Interviewer: Which surface does this antibody Fv cover on Gar1, the H/ACA RNA-protein complex protein from a Nitrososphaeria archaeon?

The target sequence is: MGAEHAGEILKREELEPLGELFRLLPRTGVLRGNKMPELGEEVYTKDGRSIGYVSDVFGPINGFYIVVRLTSELQELERGSILYRKAGRGQPDPRTPA

The starting binder is: VH: EVQLVESGGGLVQPGRSLTLSCGASGFTFSSDPMHWVRQAPGKGLEWVSGIDQDGSNTGYADSVKGRFIISRDNAKNSLYLHMRSLTAEDTALYYCAKLYAYDIEKPDDTDYWGQGTLVTVSS VL: QSVLTQPPSVSAAPGQKVAISCSGSTSNIGAMLVSWYQQFPGTAPKLLLYDDDKRASGIPDRFSGSKSGTSATLGITGLQTGDEAVYFCSTVDARLRAMLFGGGTKLTVL

This is the structural model for those sequences.
């Protein structure tokens, strides 16, 4: 009956930083970052839990801001929190060679 | 030692075009967004345009949008500003700049500016 | 008429302090982070403060920044004659999608 809401929990190695939470509004977080995201891209906490998606990007190349529509009721978000995207753009190797 | 050296300025008639160049050295040019900022004589600073690391994203002030084109050639460590349809309001000293940019991975970022190249638009 | 408004000049004696204001709107200072630049005559500007209140490398702590509402303030204490310069505030405007500079404030130390 109800929609499956068990969110995907990503492992630390599947995350890369998207931006730093700069402003928190009702249902909206504004991040600052220097890596351009795609609209609709899913956004995660450091624990790998989905909290929302990218709804807008604005500002100059050297200081653009990422608007995140928050779809989860996370009570521990505050200014300065780092939020994450799925790793896969320039996919890093999480292990040392060997 | 970081250096940014602008060139290509001069006296030009209204309606004409001009291309400015900026040569960069002393840092990894391809790792940073770059900007043009201008300053009319005796006036304040005005951001003109910016371009990201690989040139895929650009931005322009409304006053120059549609007339100016920013570009970069990372193999030559060079930044360019192609200016069309110049008017007297474009008269200024044009700075090539690497401005402070937030980067989680580079916490000690700062700015670098060239000496500027003067563009005078007059009949 | 600059979108970011600064007083054209301020002055004070050596050893004193000054505050330089920068007034904007909800789409720029009220929403975004502020930087400050110092420009000496005949030279390029240099970053002084960023992220509202953080000092650039090598800037002494007698330079400070603060923000309230849609207004930002650069504070300078222990004024020295070497502080004579033009000071610009700067931020992003979300509505204009552009970087802005204030009109600049000339500091005279007498």
């Amino acid at each position: 009956m109800g929609a499956e809401h068990a969110g995907e929990i990503l492992k630390r190695e599947e995350l890369e930083p998207l931006g730093e939470l700069f402003r928190l509004l009702p249902r909206t977080g504004v991040l600052r970052g220097n890596k351009m995201p795609e609209l609709g891209e899913e956004v995660y906490t450091k624990d790998g839990r989905s909290i929302g998606y990218v709804s807008d990007v604005f500002g100059p190349i050297n200081g653009f801001y990422i608007v995140v529509r928050l779809t989860s009721e996370l009570q521990e978000l505050e200014r300065g929190s780092i939020l994450y995207r799925k790793a896969g753009r320039g996919q890093p190797d999480p292990r040392t060679p060997a | 030692e970081v250096q940014l050296v602008e060139s290509g300025g001069g006296l030009v008639q209204p309606g004409r075009s001009l291309t400015l160049s900026c040569g960069a050295s002393g840092f990894t040019f391809s790792s940073d967004p770059m900007h043009w900022v201008r300053q009319a004589p005796g006036k304040g600073l005005e951001w003109v345009s910016g371009i990201d690391q690989d040139g895929s994203n650009t931005g322009y002030a409304d006053s120059v949008k549609g007339r100016f084109i920013i570009s970069r050639d990372n193999a030559k460590n060079s930044l360019y500003l192609h200016m069309r349809s110049l008017t007297a309001e474009d008269t200024a000293l044009y700075y090539c700049a690497k401005l402070y940019a937030y980067d989680i991975e580079k916490p000690d970022d700062t700015d670098y500016w060239g000496q500027g190249t003067l563009v005078t638009v007059s009949s | 008429q600059s979108v970011l408004t600064q007083p054209p000049s301020v002055s004070a004696a050596p050893g004193q302090k000054v505050a330089i204001s920068c007034s904007g709107s909800t789409s720029n200072i009220g929403a975004m982070l502020v930087s400050w630049y110092q420009q000496f005559p005949g030279t390029a500007p240099k970053l002084l403060l960023y992220d509202d209140d953080k000092r650039a490398s090598g800037i002494p702590d007698r330079f400070s920044g603060s923000k309230s509402g849609t207004s930002a303030t650069l504070g300078i204490t222990g004024l020295q004659t070497g502080d004579e310069a033009v000071y610009f505030c700067s931020t992003v405007d979300a509505r204009l999608r552009a970087m802005l500079f204030g009109g600049g404030t000339k500091l005279t130390v007498l």

Designer: It covers a face of strands bearing E20, F22, R32, F58 and Y65, plus the loops containing N34 and P60 to N62. Binder residues always carry VH or VL here, and unprefixed residues are the target's. Numbering runs sequentially along each chain. Every structure and outcome here comes from computation rather than experiment.

Interviewer: Each mutant is compared with the best design so far, the reference. Does VH Y102D gain or lose affinity?

Designer: It is predicted to lose a great deal. The tyrosine hydrogen-bonds to E20 and rests against E20, R32 and G33. Aspartate removes the ring and may repel E20, although the mutant has no reliable pose to confirm this.

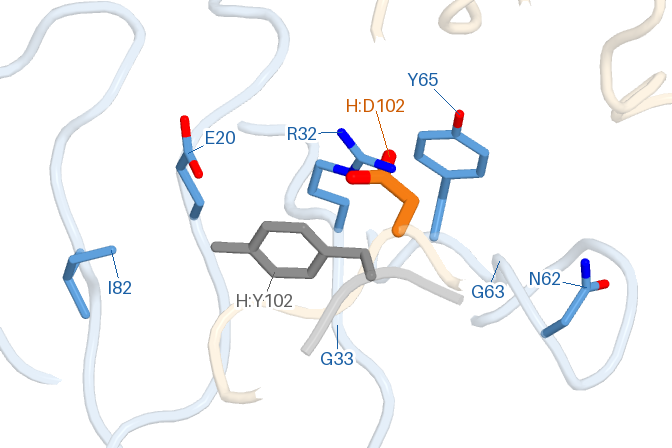
VH Y102D laid onto the earlier pose, with the old side chain gray, the new one orange and target residues, including E20, R32 and G33, blue. Each close-up shows one of several predicted models, with close polar atoms joined by dashes; the description keeps to bonds found in a majority of the models.

Interviewer: Are VH N57E and VH Y102S a gain-of-affinity pair?

Designer: No, predicted affinity falls sharply. In the reference, VH N57 lies against M36, while serine probably cannot fill the tyrosine's space beside R32. The mutant cannot be placed confidently, and either substitution could be responsible.

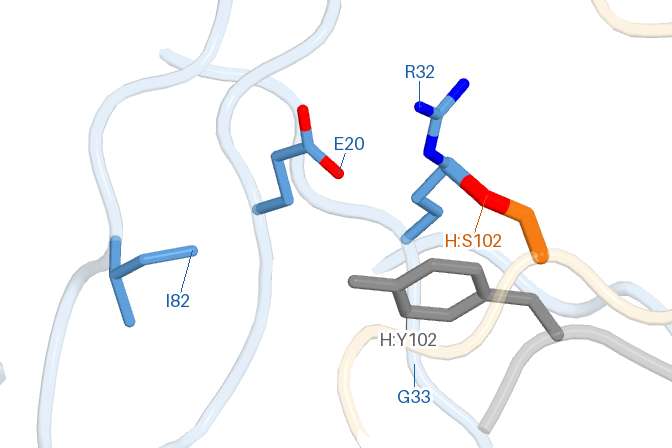
VH Y102S with target E20, R32, G33 and I82.

Interviewer: Imagine changing only VL L33E and VL M99L. How would affinity compare?

Designer: It is predicted to be lower. VL L33 sits against F22 and R32, while VL M99 grazes P60 and N62. A charge beside F22 may be costly, but the new pose is uncertain.

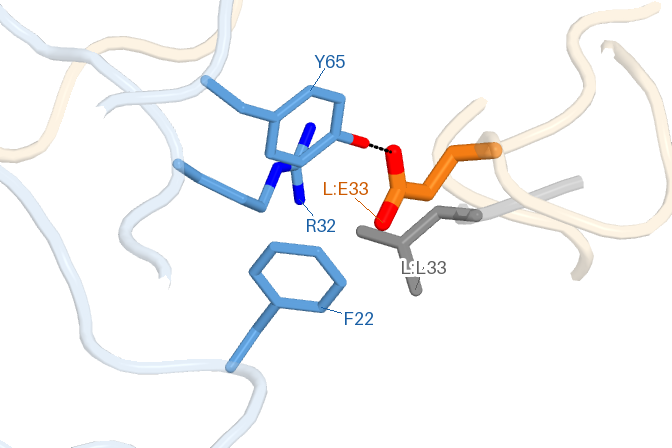
VL L33E with target F22, R32 and Y65.

Interviewer: Does VH T58F with VH Y102E favour binding or disfavour it?

Designer: The prediction strongly disfavours it. VH T58 only brushes I61, whereas VH Y102E again brings an acid near E20. Repulsion is plausible, though there is no dependable pose and the effects are not separated.

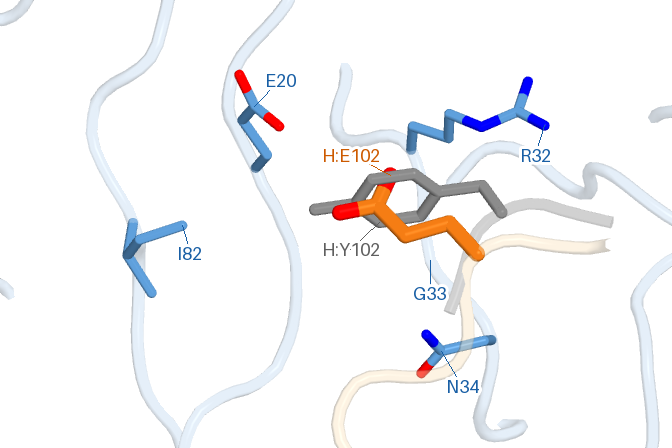
VH Y102E with target E20, R32 and N34.

Interviewer: Should VH D52N with VH Y102T be considered a gain-of-binding mutant?

Designer: No, predicted binding is about the same. VH N52 gives up I61 and only skims P60 and F64. VH T102 loses E20, but stays against R32 and hydrogen-bonds to the N62 backbone. That bond may compensate, so the ring is dispensable in this pairing.

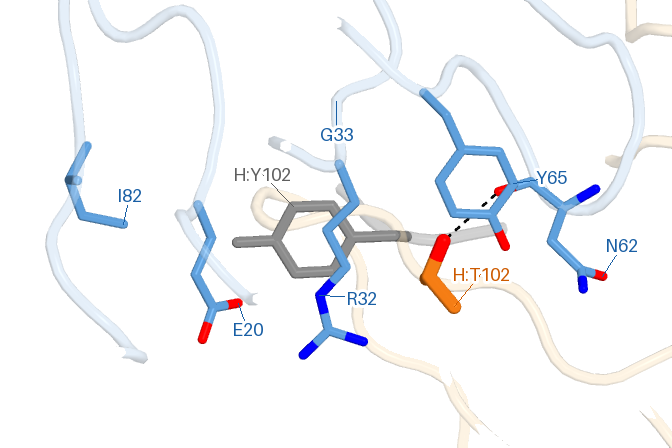
VH Y102T with target E20, R32 and N62.

Interviewer: Briefly, VL A31D and binding?

Designer: No real effect is predicted. Both side chains only graze F22 and R23, so this CDR-L1 position seems too peripheral for the charge to matter.

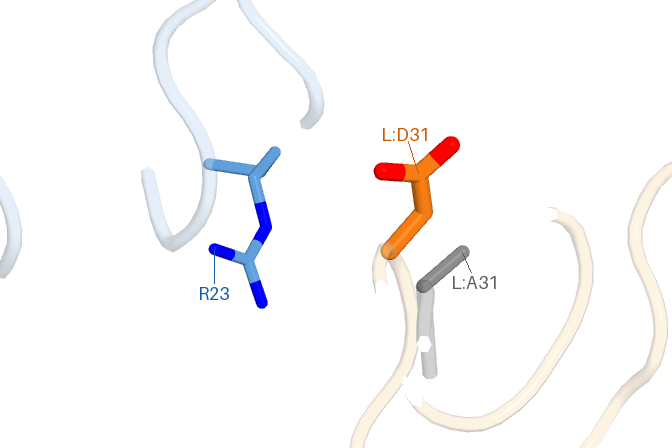
VL A31D with target R23.

Interviewer: Explain whether VL L33I gains or loses affinity.

Designer: Neither, as predicted affinity is conserved. Isoleucine keeps R32 and trades F22 for a backbone hydrogen bond to Y65. Meanwhile, N34 switches partners from VH D103 to VH I104. These exchanges appear to cancel.

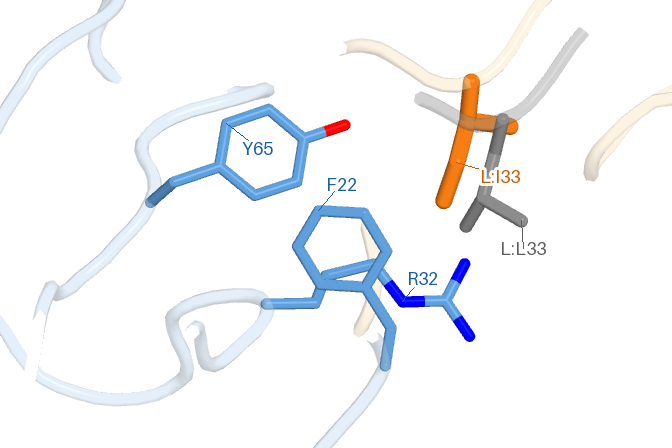
VL L33I with target F22, R32 and Y65.

Interviewer: Is VL A94S with VL R97F a gain-of-affinity combination?

Designer: No, modelled affinity is essentially unchanged. In CDR-L3, serine meets F58 as alanine does. The phenylalanine also settles against F58, which arginine only brushes, but that extra contact brings no evident benefit.

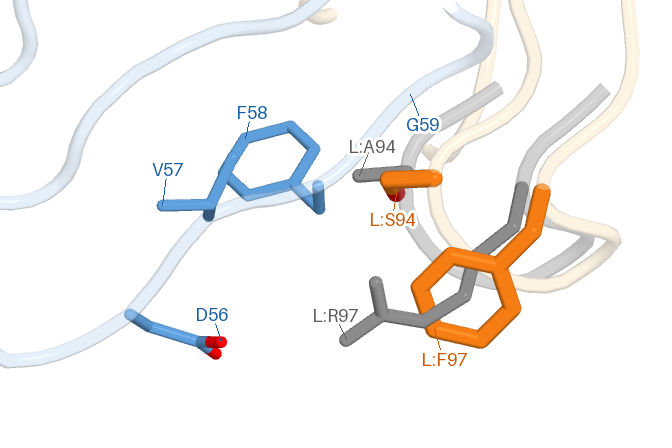
VL R97F and VL A94S with target D56, V57, F58 and G59.

Interviewer: Suppose a mutant differs only by VH N57Q and VL L33Y. How does it compare?

Designer: Its expected affinity is comparable. Tyrosine retains the leucine's contacts with F22 and R32, suggesting room for a larger uncharged residue. Glutamine leaves M36 and scarcely reaches P60.

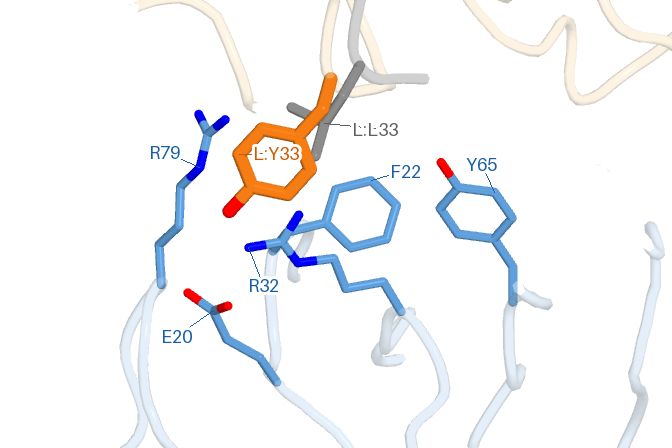
VL L33Y with target F22, R32 and Y65.

Interviewer: Do VH D103T and VH I104G together favour binding?

Designer: They are predicted to disfavour it. In the reference's CDR-H3, VH D103 hydrogen-bonds to N34 and VH I104 covers G19 and I82. Glycine removes that hydrophobic side chain and may loosen the loop, but the pose is unresolved and neither substitution is isolated.

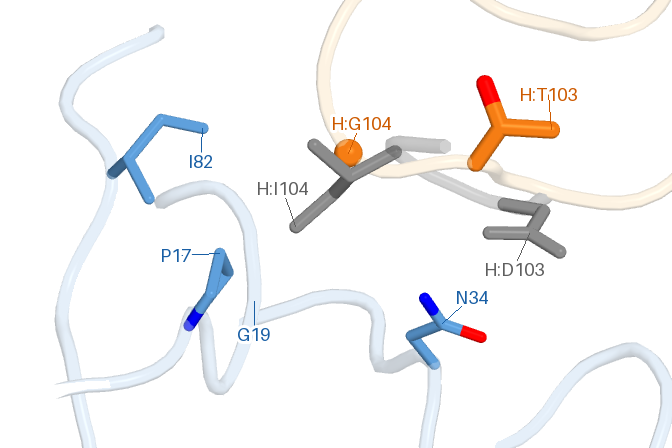
VH I104G and VH D103T with target P17, G19, N34 and I82.

Interviewer: Does VH E105D with VL R97G count as a gain of binding?

Designer: No, it is computed to be neutral. VH D105 forms a salt bridge with K35, where glutamate has no steady partner, and VL G97 remains marginal. Elsewhere, VH D52 loses I61 and VL K54 approaches the similarly charged R32, perhaps offsetting the bridge.

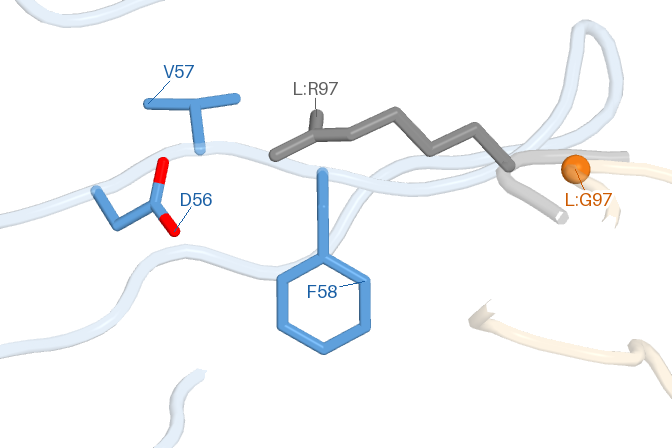
VL R97G with target D56, V57 and F58.

Interviewer: In short, VH A101S with VL D51E?

Designer: Predicted binding holds about level. Serine stays against N62, and glutamate preserves the salt bridge with R32. Both conservative substitutions seem to do the old jobs.

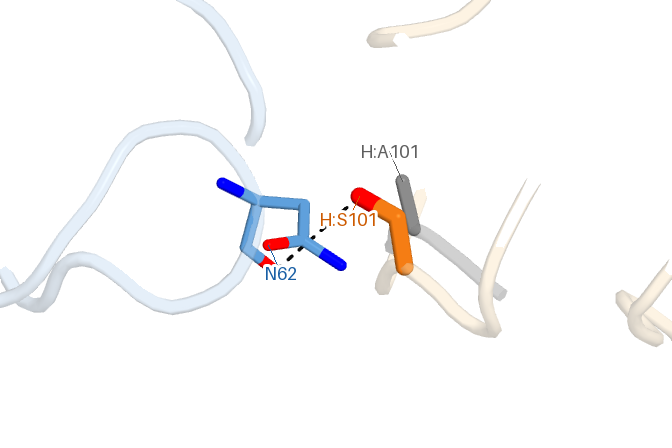
VH A101S with target N62.

Interviewer: Does VH I104M with VL V92P gain or lose affinity?

Designer: It gains predicted affinity and becomes the reference. The longer, flexible methionine keeps G19 and I82 and also reaches P17. Proline keeps P60 and adds G63. Elsewhere, VH H35 hydrogen-bonds to N62, and VH D52 and VH S56 engage K35. Broader coverage may explain the gain, but neither substitution alone can be credited.

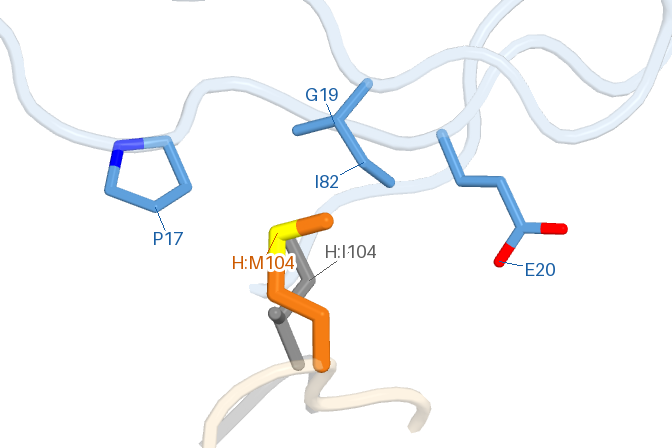
VH I104M with target P17, G19, E20 and I82.

Interviewer: Are VH S31K and the reversion VL P92V gain-of-affinity substitutions?

Designer: Together, yes. Predicted affinity improves, and both are carried forward alongside VH M104. The pose shifts, with valine meeting F58, I61 and Y65 instead of the proline's P60 and G63. VH W47 now lies against I61, and VH H35 hydrogen-bonds to the I61 backbone. Neither VH S31 nor VH K31 holds a steady contact, so any role for the lysine is unexplained.

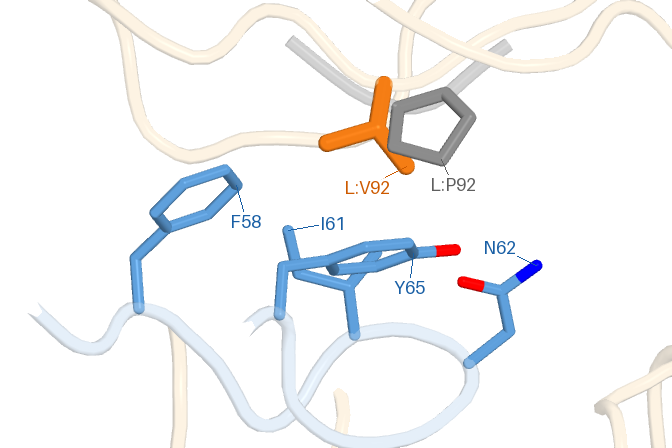
VL P92V with target F58, I61, N62 and Y65, the old binder laid onto the new pose.

Interviewer: Picture that reference with VH N57D and VL D93E. How would affinity compare?

Designer: It is predicted to be far lower. VH N57 contacts M36, P60 and F64, whereas aspartate meets only I61 in a shifted pose. VH H35 and VH W47 both lose I61, which may be the main cost. Neither acid at VL position 93 has a steady target partner, though an indirect effect is possible.

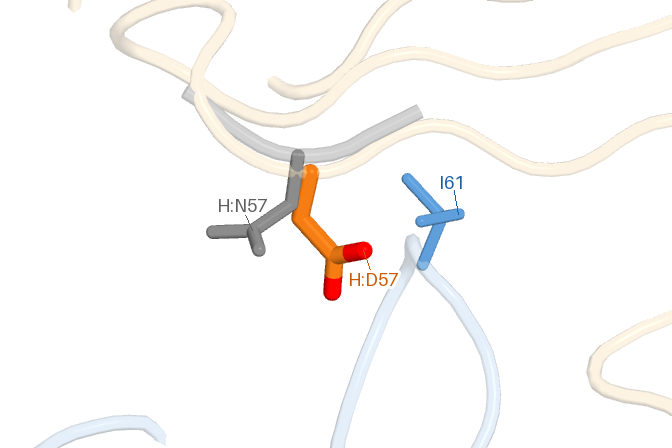
VH N57D with target I61, the old binder laid onto the new pose.

Interviewer: Does VH P33F favour binding or disfavour it?

Designer: It favours binding in the prediction, and this mutant becomes the reference. By this stage the CDR-H1 proline has no steady contact, while phenylalanine reaches N34, P60, G63 and F64, probably filling unused space. VH Q53 also gains a hydrogen bond to the N34 backbone, although VH D52 loses P60 and VH Y100 loses its bond to R32.

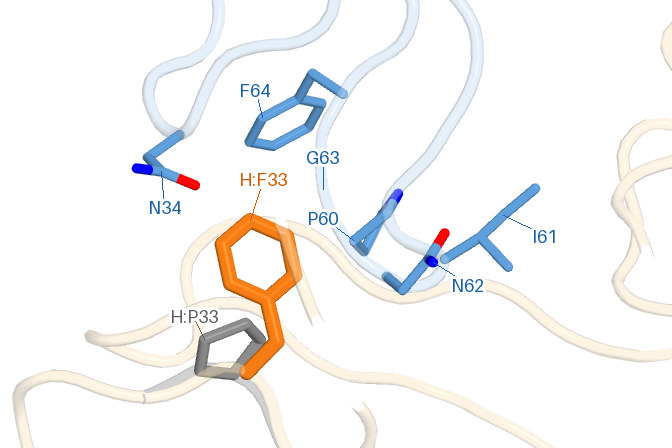
VH P33F with target N34, P60, G63 and F64.

Interviewer: Should VH Q53S with VL V92Y be called a gain-of-binding mutant?

Designer: No, it suffers a large loss of predicted binding. Serine drops the bond to the N34 backbone. Tyrosine keeps I61 but exchanges Y65 for F58 and G59. VH F33 loses N34, VH W47 loses I61 and VH Y100 loses its backbone bond to N62. The tyrosine's bulk, the serine's short reach or both may unsettle the fit.

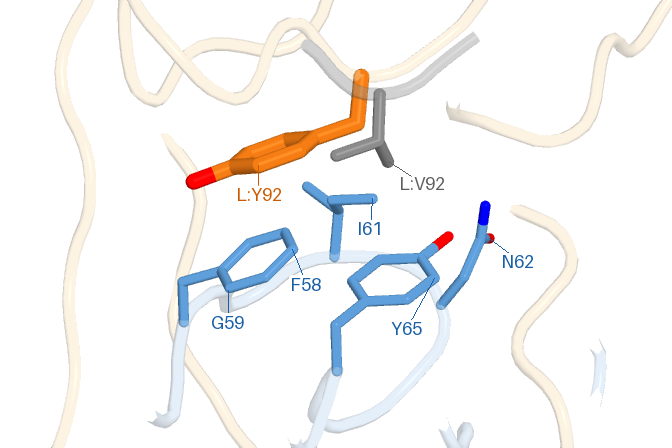
VL V92Y with target F58, G59, I61 and Y65.

Interviewer: Briefly, VH F33Y with VH N57L and binding?

Designer: They are predicted to impair it. Tyrosine hydrogen-bonds to the N34 backbone, but VH Q53 loses its own bond there, and the ring no longer rests on N34 or F64. Leucine keeps P60 and F64 and adds M36. The hydroxyl may merely swap one bond for another at the expense of ring contact, though the leucine could also be responsible.

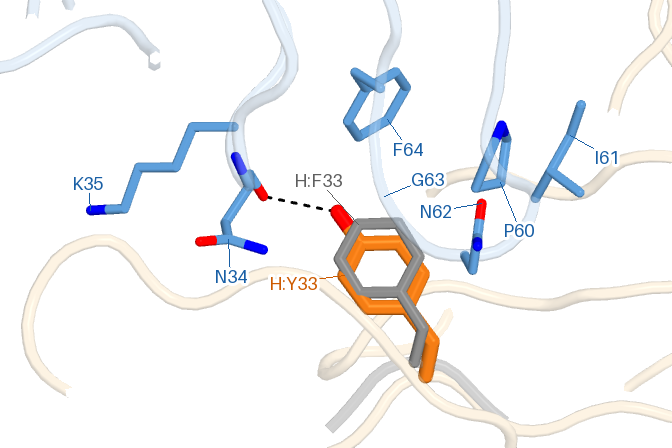
VH F33Y with target N34, P60, G63 and F64.

Interviewer: Which design comes out best overall?

Designer: The one carrying VH S31K, VH P33F and VH I104M, with VL back at its starting sequence. It is predicted to bind far better than the start, with a confidently modelled interface.

Its sequence is: VH: EVQLVESGGGLVQPGRSLTLSCGASGFTFSKDFMHWVRQAPGKGLEWVSGIDQDGSNTGYADSVKGRFIISRDNAKNSLYLHMRSLTAEDTALYYCAKLYAYDMEKPDDTDYWGQGTLVTVSS VL: QSVLTQPPSVSAAPGQKVAISCSGSTSNIGAMLVSWYQQFPGTAPKLLLYDDDKRASGIPDRFSGSKSGTSATLGITGLQTGDEAVYFCSTVDARLRAMLFGGGTKLTVL

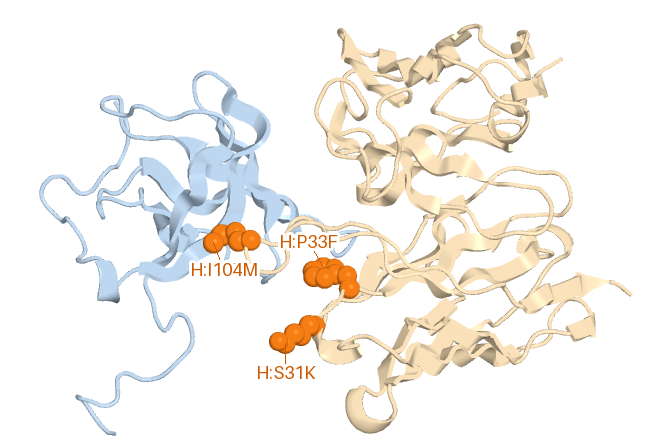
The whole final complex, with the target pale blue, the binder pale orange and side chains that differ from the start as orange spheres.

Interviewer: What does this target want from a binder?

Designer: The predictions favour close, largely hydrophobic coverage from P60 to F64. Phenylalanine at VH position 33 has the clearest support, since its gain comes from a single substitution. VH H35, VH W47, VL M99 and a compact VL V92 surround I61, while VH Q53 and VH Y100 supply hydrogen bonds to N34 and N62 respectively.

Across the strands, they favour nonpolar residues such as VL M32, VL L33 and VL A94 on the aromatic patch of F22, F58 and Y65. VH Y102 lies against E20 and R32, and a long hydrophobic VH M104 reaches P17 and I82. Complementary charges pair VL D51 with R32 and VL R97 with D56.

They argue against an acid at VH position 102, although threonine is tolerated there in one pairing. Acids at VH position 57 or VL position 33, glycine at VH position 104, and tyrosine at VL position 92 or VH position 33 also look worth avoiding, with less certainty because each comes with a second substitution.